Client: My target is translation initiation factor IF-1 from Myxococcota: MARRSPRGRKKKFERNFEQEDKRDDHIKLNGVVSQVYAGGQFEVTTESGAAVRAQLCGRMRKFRIRVILGDRVTVALSPYDLTHGMIVFRDK

My starting antibody Fv is: VH: QVQLRESGPGLVKPSQTLSLTCTVSGDSITSRIAQWNWIRQRPGRGLEWIGYILLGGITKYNPSLRSRIAISLETAKNQLSLRLSSVSAADTAIYYCARRLLDISSSSSDDDFGFWGQGTLVTVSS VL: DIQMTQSPSSLSASVGDRVTITCRASHNRPTFVNWYQQKPGKAPKLLIYATDKLQSGVPSRFSGSGSRTDFTLTISSLQPEDFAAYYCQQLASEPLTFGQGTRLEIK

Co-folded model of the target and the binder:
């Protein structure tokens, strides 16, 4: 059986990213970066006003995406802990 | 359509604990991602945020009242509660419960993103 | 704590007037603001959420705008049923403070 070496590697890479960002029980909320902390930590105020302590997801760190105060972002968080999450997308 | 109704004793003596219940109907407390808030309005004053609770049990309280507040959920009864200890005349107010939805989706703009109960007056007097 | 200062504290206006109420945060911190209407003896009612989004069922004469520390509620053509108290609420950090309110009265 042929190993899907080149196609499988790209597919596996995309699935790893999707699996990091695509947890079945995680919710995505839109918001704005309201604080920047040391160590790659942020506070995101969601459109509904919830404050979420977040860090960049693995994909964004891997691609060195920069996030600053006032950026509009999407956070992924567990419905069991709405105070902590991951920034998974930066608008614009 | 969600409905919220506050209930509890209208008169509480000083130094006692004020206990209120908010009964949620028309929707389950567990069906949406929301903050379940308590807010009050003292006579002749504006609105004062007391605190909220999330479905997972996480609470946030106004620091001015934090030592005296306990907010809890009873999901089996579709209710949330407020306990405020060591009350005084300064705690006389109309008390409201309110749901603030956290999931604001552009395709779901028909939701009520901040629904309030009708309020209940609590008087603290001997 | 973020304090929200509303201006004016009260105003008189006539039916048909354009009314503007402002809300200013004490800290320069990106946030979203909700706006509420409260008629005498009634619970507050959400008008505007996320600073500029109109709640379903609220007339389009109401609008919101603003960013960071300065937020505005506008009523484009005042109607008799709009005479009420109005409150903003900041959603950036707990305590989730309200402005002190603006009382809108008929002239």
């Amino acid at each position: 059986m042929a190993r899907r070496s080149p196609r499988g590697r790209k597919k596996k890479f995309e699935r790893n990213f999707e699996q990091e960002d695509k947890r079945d029980d995680h919710i995505k909320l839109n918001g704005v970066v309201s604080q920047v902390y040391a160590g790659g930590q942020f506070e995101v105020t969601t459109e509904s006003g919830a404050a979420v302590r977040a860090q960049l997801c693995g994909r964004m760190r891997k691609f060195r995406i920069r996030v600053i105060l006032g950026d509009r972002v999407t956070v992924a968080l567990s419905p069991y802990d709405l105070t902590h999450g991951m920034i998974v997308f930066r608008d614009k | 359509q969600v409905q919220l109704r506050e209930s509890g004793p209208g008169l509480v003596k000083p130094s006692q604990t004020l206990s209120l219940t908010c009964t949620v109907s028309g929707d389950s407390i567990t069906s949406r991602i929301a903050q379940w808030n308590w807010i009050r309005q003292r006579p002749g004053r504006g609105l004062e945020w007391i605190g909220y609770i999330l479905l997972g049990g996480i609470t946030k309280y106004n620091p001015s009242l934090r030592s005296r507040i306990a907010i809890s959920l009873e999901t089996a009864k579709n209710q949330l509660s407020l306990r405020l200890s060591s009350v005084s005349a300064a705690d006389t107010a109309i008390y409201y419960c309110a749901r603030r939805l956290l999931d604001i989706s552009s395709s779901s703009s028909d939701d009520d993103f901040g629904f309030w109960g009708q309020g209940t007056l609590v008087t603290v007097s001997s | 704590d973020i304090q929200m200062t509303q201006s004016p504290s009260s105003l008189s206006a006539s039916v048909g007037d354009r009314v503007t109420i402002t809300c200013r945060a004490s800290h320069n911190r990106p946030t979203f603001v909700n706006w509420y209407q409260q008629k005498p003896g009634k619970a507050p009612k959400l008008l505007i959420y996320a600073t500029d989004k109109l709640q379903s069922g609220v007339p389009s004469r109401f609008s919101g705008s603003g960013s960071r520390t300065d937020f505005t509620l506008t009523i484009s053509s005042l109607q008799p049923e709009d005479f009420a108290a109005y409150y903003c609420q900041q959603l950036a950090s707990e305590p989730l403070t309200f402005g002190q309110g603006t009382r809108l009265e008929i002239k």

How does it sit?

Consultant: Every structure and outcome here is computed, with none measured experimentally. Numbering runs sequentially along each chain. VL CDR1 lies over the target's strands around V32 and T45, VH CDR3 meets the target's E47–S48 loop, and VH I33 rests against target I27 and L82.

Client: The first mutant combines VH I58V with VL P30S and F32G. I58 touches target T83, P30 touches V32, L69 and G70, and F32 covers G31, V32, T45 to E47 and R72. What is the effect?

Consultant: Unfavourable: predicted binding suffers, and no reliable pose emerges. Glycine removes a broadly packed ring, a plausible cause, though all three replacements shrink side chains.

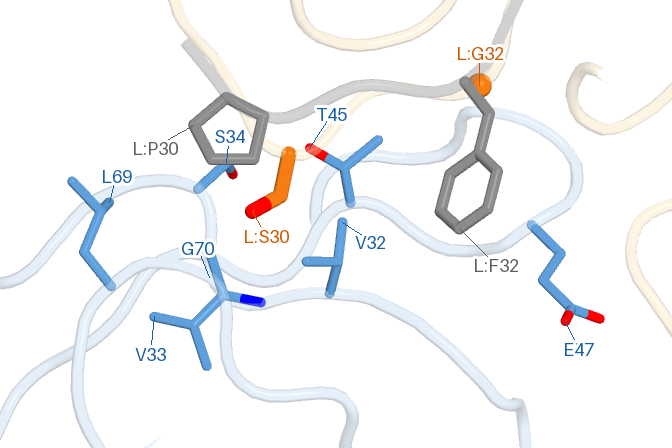
VL P30S and F32G near target V32, T45 and L69, overlaid on the earlier pose, with old side chains gray, new ones orange and target residues blue. Here and below, any dashes link polar atoms that lie close in one sampled model; some don't hold up in repeat predictions, and the text doesn't count them.

Client: VH I104 lies against target E47 and S48, and VL P30 against V32, L69 and G70. After VH I104M and VL P30T, how well does it bind?

Consultant: Probably less well than the start. Its placement is uncertain, so I can only suggest that polar threonine or flexible methionine fits less snugly.

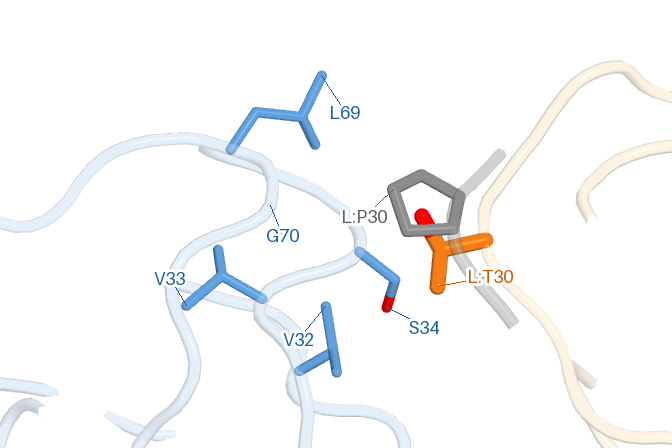
VL P30T beside target V32, L69 and G70.

Client: VL R29 touches target S34 and Q35 and forms a salt bridge with E43, while VL L91 meets G49. Should R29F with L91M increase affinity?

Consultant: No, a decrease is expected, with no dependable pose. Phenylalanine cannot pair with the charge of E43, which may contribute.

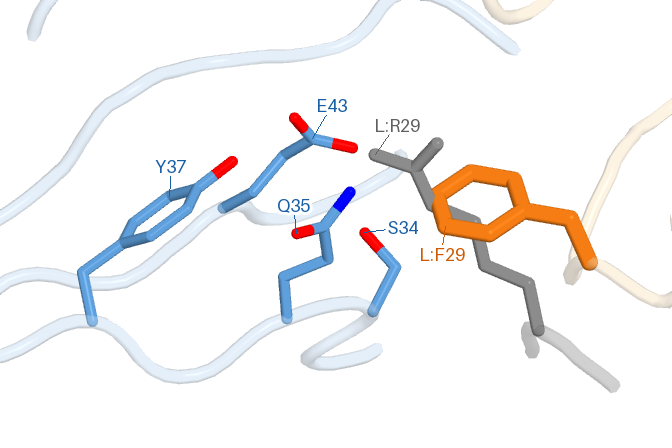
VL R29F near target S34, Q35 and E43.

Client: Take VH I104T with VL R29T and L91Y, giving up the residues at target E47 and S48, at E43, and at G49, respectively. Does that damage binding?

Consultant: It does, by prediction, and the docking is unresolved. Again the arginine's charge goes, and tyrosine might crowd the target loop, but I cannot separate these effects.

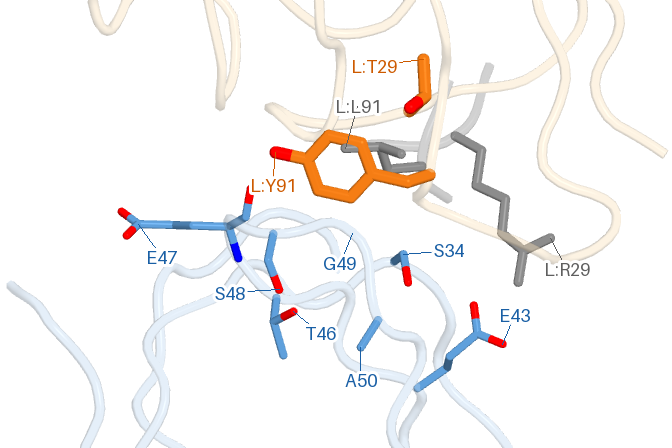
VL L91Y and R29T near target G49 and E43, overlaid on the earlier pose.

Client: Would I regret ordering VL F32G, K53T and L91R? F32 spans the patch from target V32 to R72, K53 grazes E47, and L91 meets G49.

Consultant: Probably: modelled binding gets worse, without a settled pose. Losing the ring is again a suspect, as is removing a positive charge near E47.

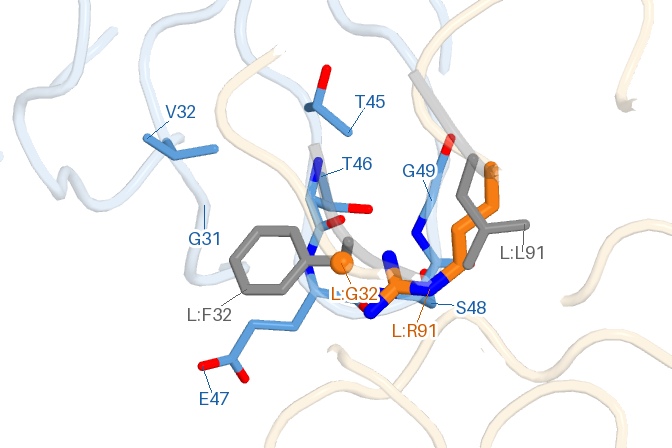
VL F32G and L91R near target V32, E47 and G49, overlaid on the earlier pose.

Client: Characterise VH D103P with VL P30L and L91R. The old residues touch target L29, the V32 and L69 patch, and G49, respectively.

Consultant: Unfavourable for predicted binding, and the arrangement is unclear. Proline could distort VH CDR3, or arginine could be too long for the space beside G49.

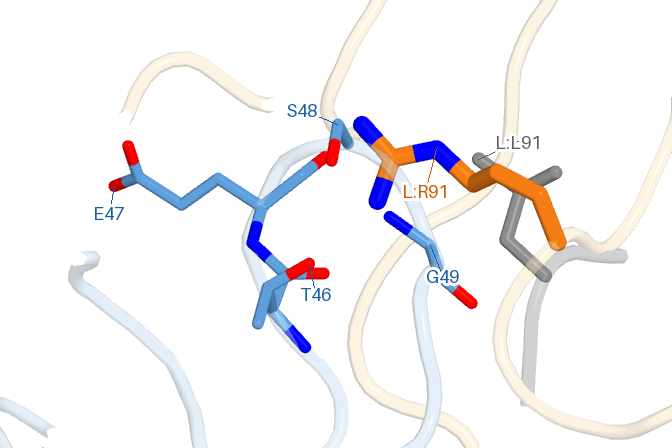
VL L91R by target E47, S48 and G49, overlaid on the earlier pose.

Client: VH S105 has no consistent target contact, and VL P30 sits on V32, L69 and G70. How does it bind after VH S105P and VL P30Y?

Consultant: Probably better than before, so this becomes the running best. Y30 keeps the proline's partners and adds target S34, while P105 still makes no steady contact. VH I33 gains target P79, but contacts lapse between VH I58 and T83, VH L102 and A50, and VL R29 and Q35. The ring may cover the nonpolar patch more fully, though proline could also help by stiffening VH CDR3.

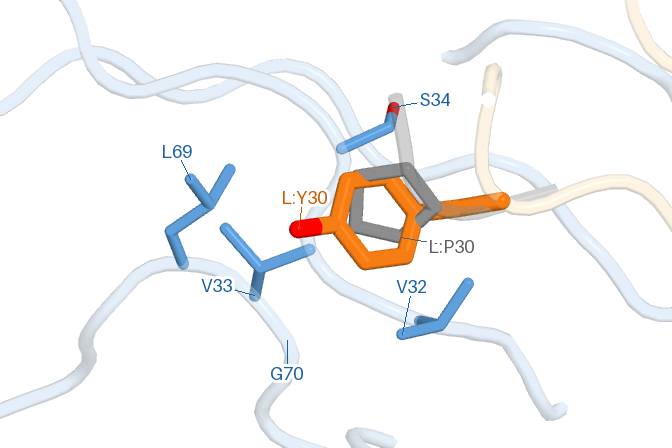
VL P30Y with target V32, S34, L69 and G70.

Client: On that background, VH S106 just brushes target N30. Is S106D expected to increase affinity?

Consultant: Yes, an increase is expected, making this the running best. D106 hydrogen-bonds to N30, presumably because its carboxylate reaches the amide better than serine does. This replacement comes alone, so the gain is its own.

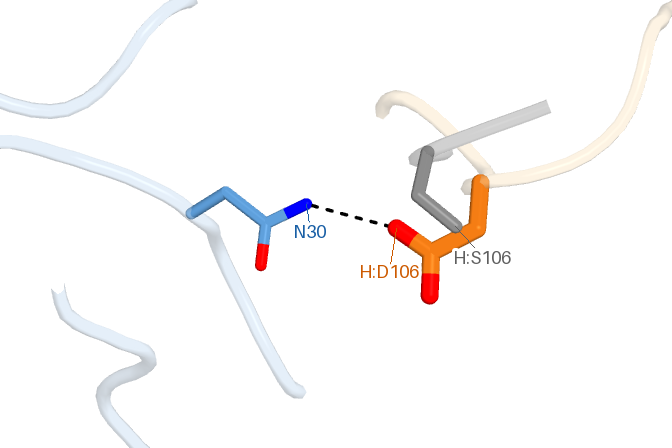
VH S106D next to target N30.

Client: Assess whether VH L101D with VL F32A and L91Y damages binding. L101 grazes target S48, F32 covers its broad patch around V32, and L91 now only skims E47 to A50.

Consultant: It does: predicted binding falls far below the running best, with no trustworthy pose. Alanine probably leaves a gap, and aspartate may be unwelcome near the acidic E47.

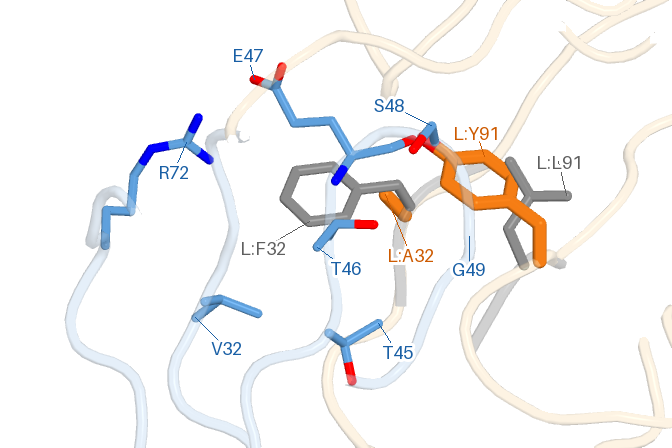
VL F32A and L91Y near target V32, E47 and G49, overlaid on the earlier pose.

Client: VH L102 touches target S48 and hydrogen-bonds to it through its backbone. VL Y30 and F32 flank target V32. Would I regret VH L102I with VL Y30S and F32L?

Consultant: Probably: computed binding is much worse, and the complex is poorly defined. Two aromatic rings go at once, which likely strips away much of the packing around V32.

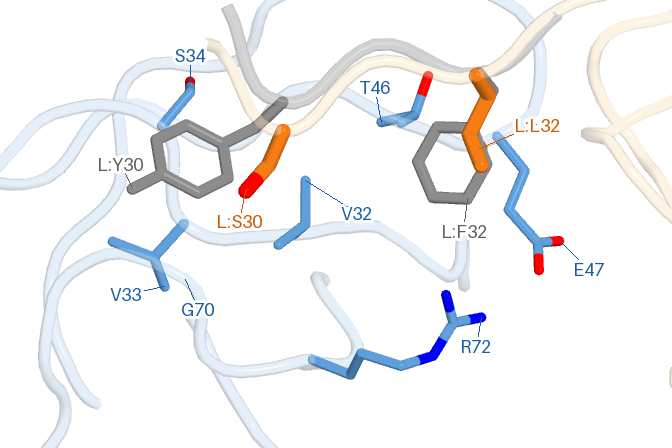
VL F32L and Y30S near target V32, G70 and R72, overlaid on the earlier pose.

Client: What is the effect of VH D103G with VL Y30N? D103 now barely reaches target K28 and L29, while Y30 covers V32, S34, L69 and G70.

Consultant: Strongly unfavourable in the prediction, with no convincing pose. Small, polar asparagine seems a poor cover for valine and leucine, and glycine may loosen VH CDR3.

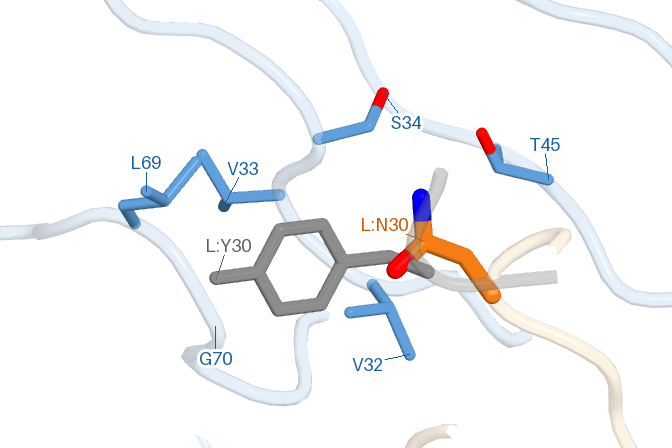
VL Y30N near target V32, S34 and L69.

Client: VH R100 hydrogen-bonds to the target S48 backbone, VH D103 skims K28 and L29, and VL T31 has no regular partner. After VH R100Q, VH D103F and VL T31F, how well does it bind?

Consultant: Probably far better, and these replacements join the running best. F103 packs against target I27 and L29, Q100 only grazes S48, and F31 lightly touches V32 and T45. Elsewhere, VH Q35 now hydrogen-bonds to the S48 backbone, VH F113 meets E47, and VL D52 forms a salt bridge with R72. VH I33 leaves P79 and L82, and VH L102 loses its hydrogen bond. Trading a charge for a ring beside two hydrophobic residues is an attractive explanation, but the interface shifts widely, so the credit stays shared.

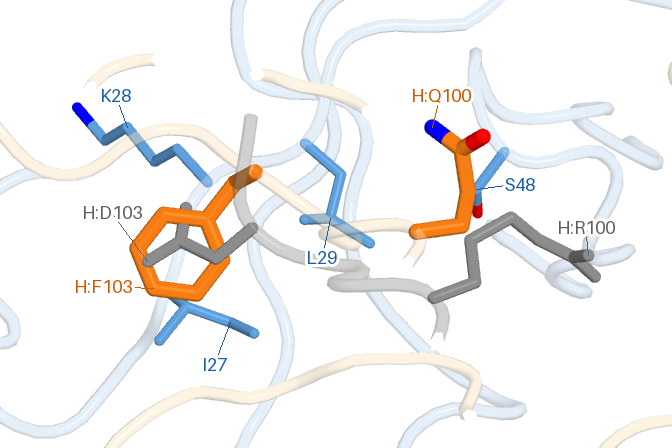
VH D103F and R100Q with target I27, L29 and S48.

Client: VH F113 now rests on target E47, and VL F32 on G31, V32, T46, E47 and R72. Should VH F113L with VL F32L raise affinity?

Consultant: No, a large decrease is expected, and the pose is indeterminate. Leucine stays hydrophobic, which suggests that a flat ring's shape matters at one or both positions.

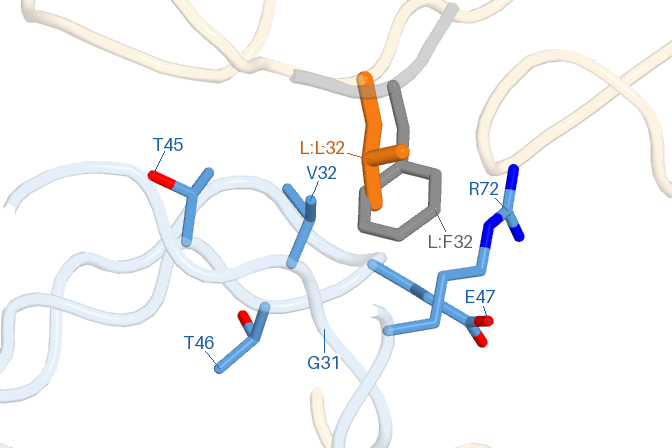
VL F32L near target V32, E47 and R72.

Client: Does VH F113Y with VL Y30F and K53N damage binding? F113 touches target E47, Y30 touches V32, L69 and G70, and K53 now has a salt bridge to E47.

Consultant: It does: predicted binding suffers badly, with no secure placement. Asparagine cannot keep that salt bridge, but the added or removed hydroxyl could matter too.

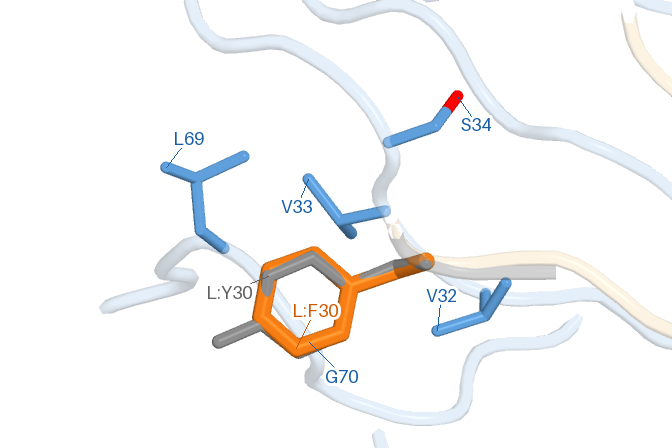
VL Y30F near target V32, L69 and G70.

Client: Would I regret VH F103M with VL F32Y? F103 lies on target I27 and L29, and F32 on G31, V32, T46, E47 and R72.

Consultant: Probably: predicted binding gets far worse. M103 keeps both partners, and Y32 retains most of its packing while hydrogen-bonding to R72 and the G31 backbone. VH Q100 gains a hydrogen bond to the S48 backbone and VH I104 meets E47, but VH F113 leaves E47 and the salt bridge from VL D52 to R72 disappears. The hydroxyl may compete for R72, though the contacts don't fully explain so large a drop.

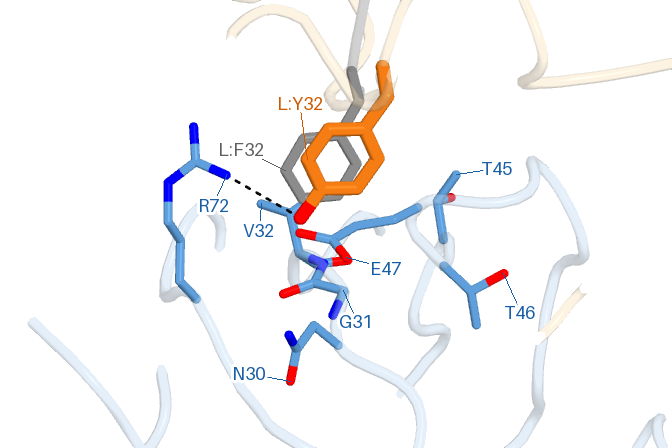
VL F32Y with target G31, V32 and R72.

Client: Which design is best overall?

Consultant: The one with VH R100Q, D103F, S105P and S106D plus VL P30Y and T31F. It has a confidently modelled interface and is predicted to bind far better than the start.

Its sequence is: VH: QVQLRESGPGLVKPSQTLSLTCTVSGDSITSRIAQWNWIRQRPGRGLEWIGYILLGGITKYNPSLRSRIAISLETAKNQLSLRLSSVSAADTAIYYCARQLLFIPDSSSDDDFGFWGQGTLVTVSS VL: DIQMTQSPSSLSASVGDRVTITCRASHNRYFFVNWYQQKPGKAPKLLIYATDKLQSGVPSRFSGSGSRTDFTLTISSLQPEDFAAYYCQQLASEPLTFGQGTRLEIK

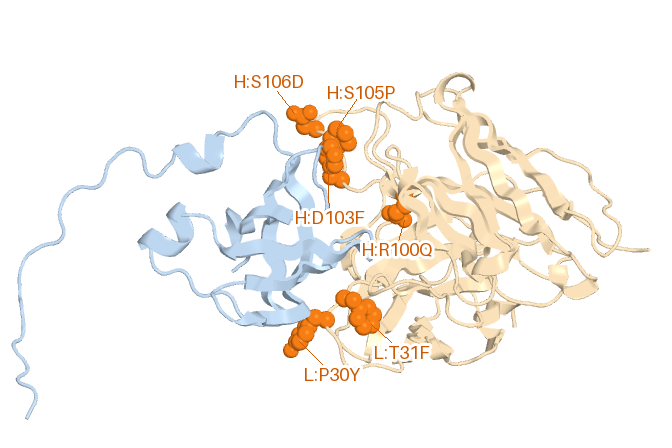
The final complex, with the target pale blue, the binder pale orange and side chains that differ from the start as orange spheres.

Client: What does this target want from a binder?

Consultant: The predictions favor aromatic cover on its nonpolar patches: VL Y30 over target V32, L69 and G70, VL F32 between V32, E47 and R72, and VH F103, alongside VH I33, at the I27 and L29 patch. Target E47 is enclosed by VH F113 and VL A50, and VL L91 rests on S48.

They also favor matched polar partners: VL K53 for target E47, VL D52 for R72, and VH Q35 for the S48 backbone. Aspartate at VH 106 helps when introduced, although its bond to N30 is not among the final design's main contacts.

They argue against small or polar substitutes for VL Y30, against replacing VL F32, even with leucine or tyrosine, and against bulkier residues at VL 91 or losing the charge at VL 29 or 53. Each of those comes bundled with other replacements, so these cautions are inferences from recurring patterns.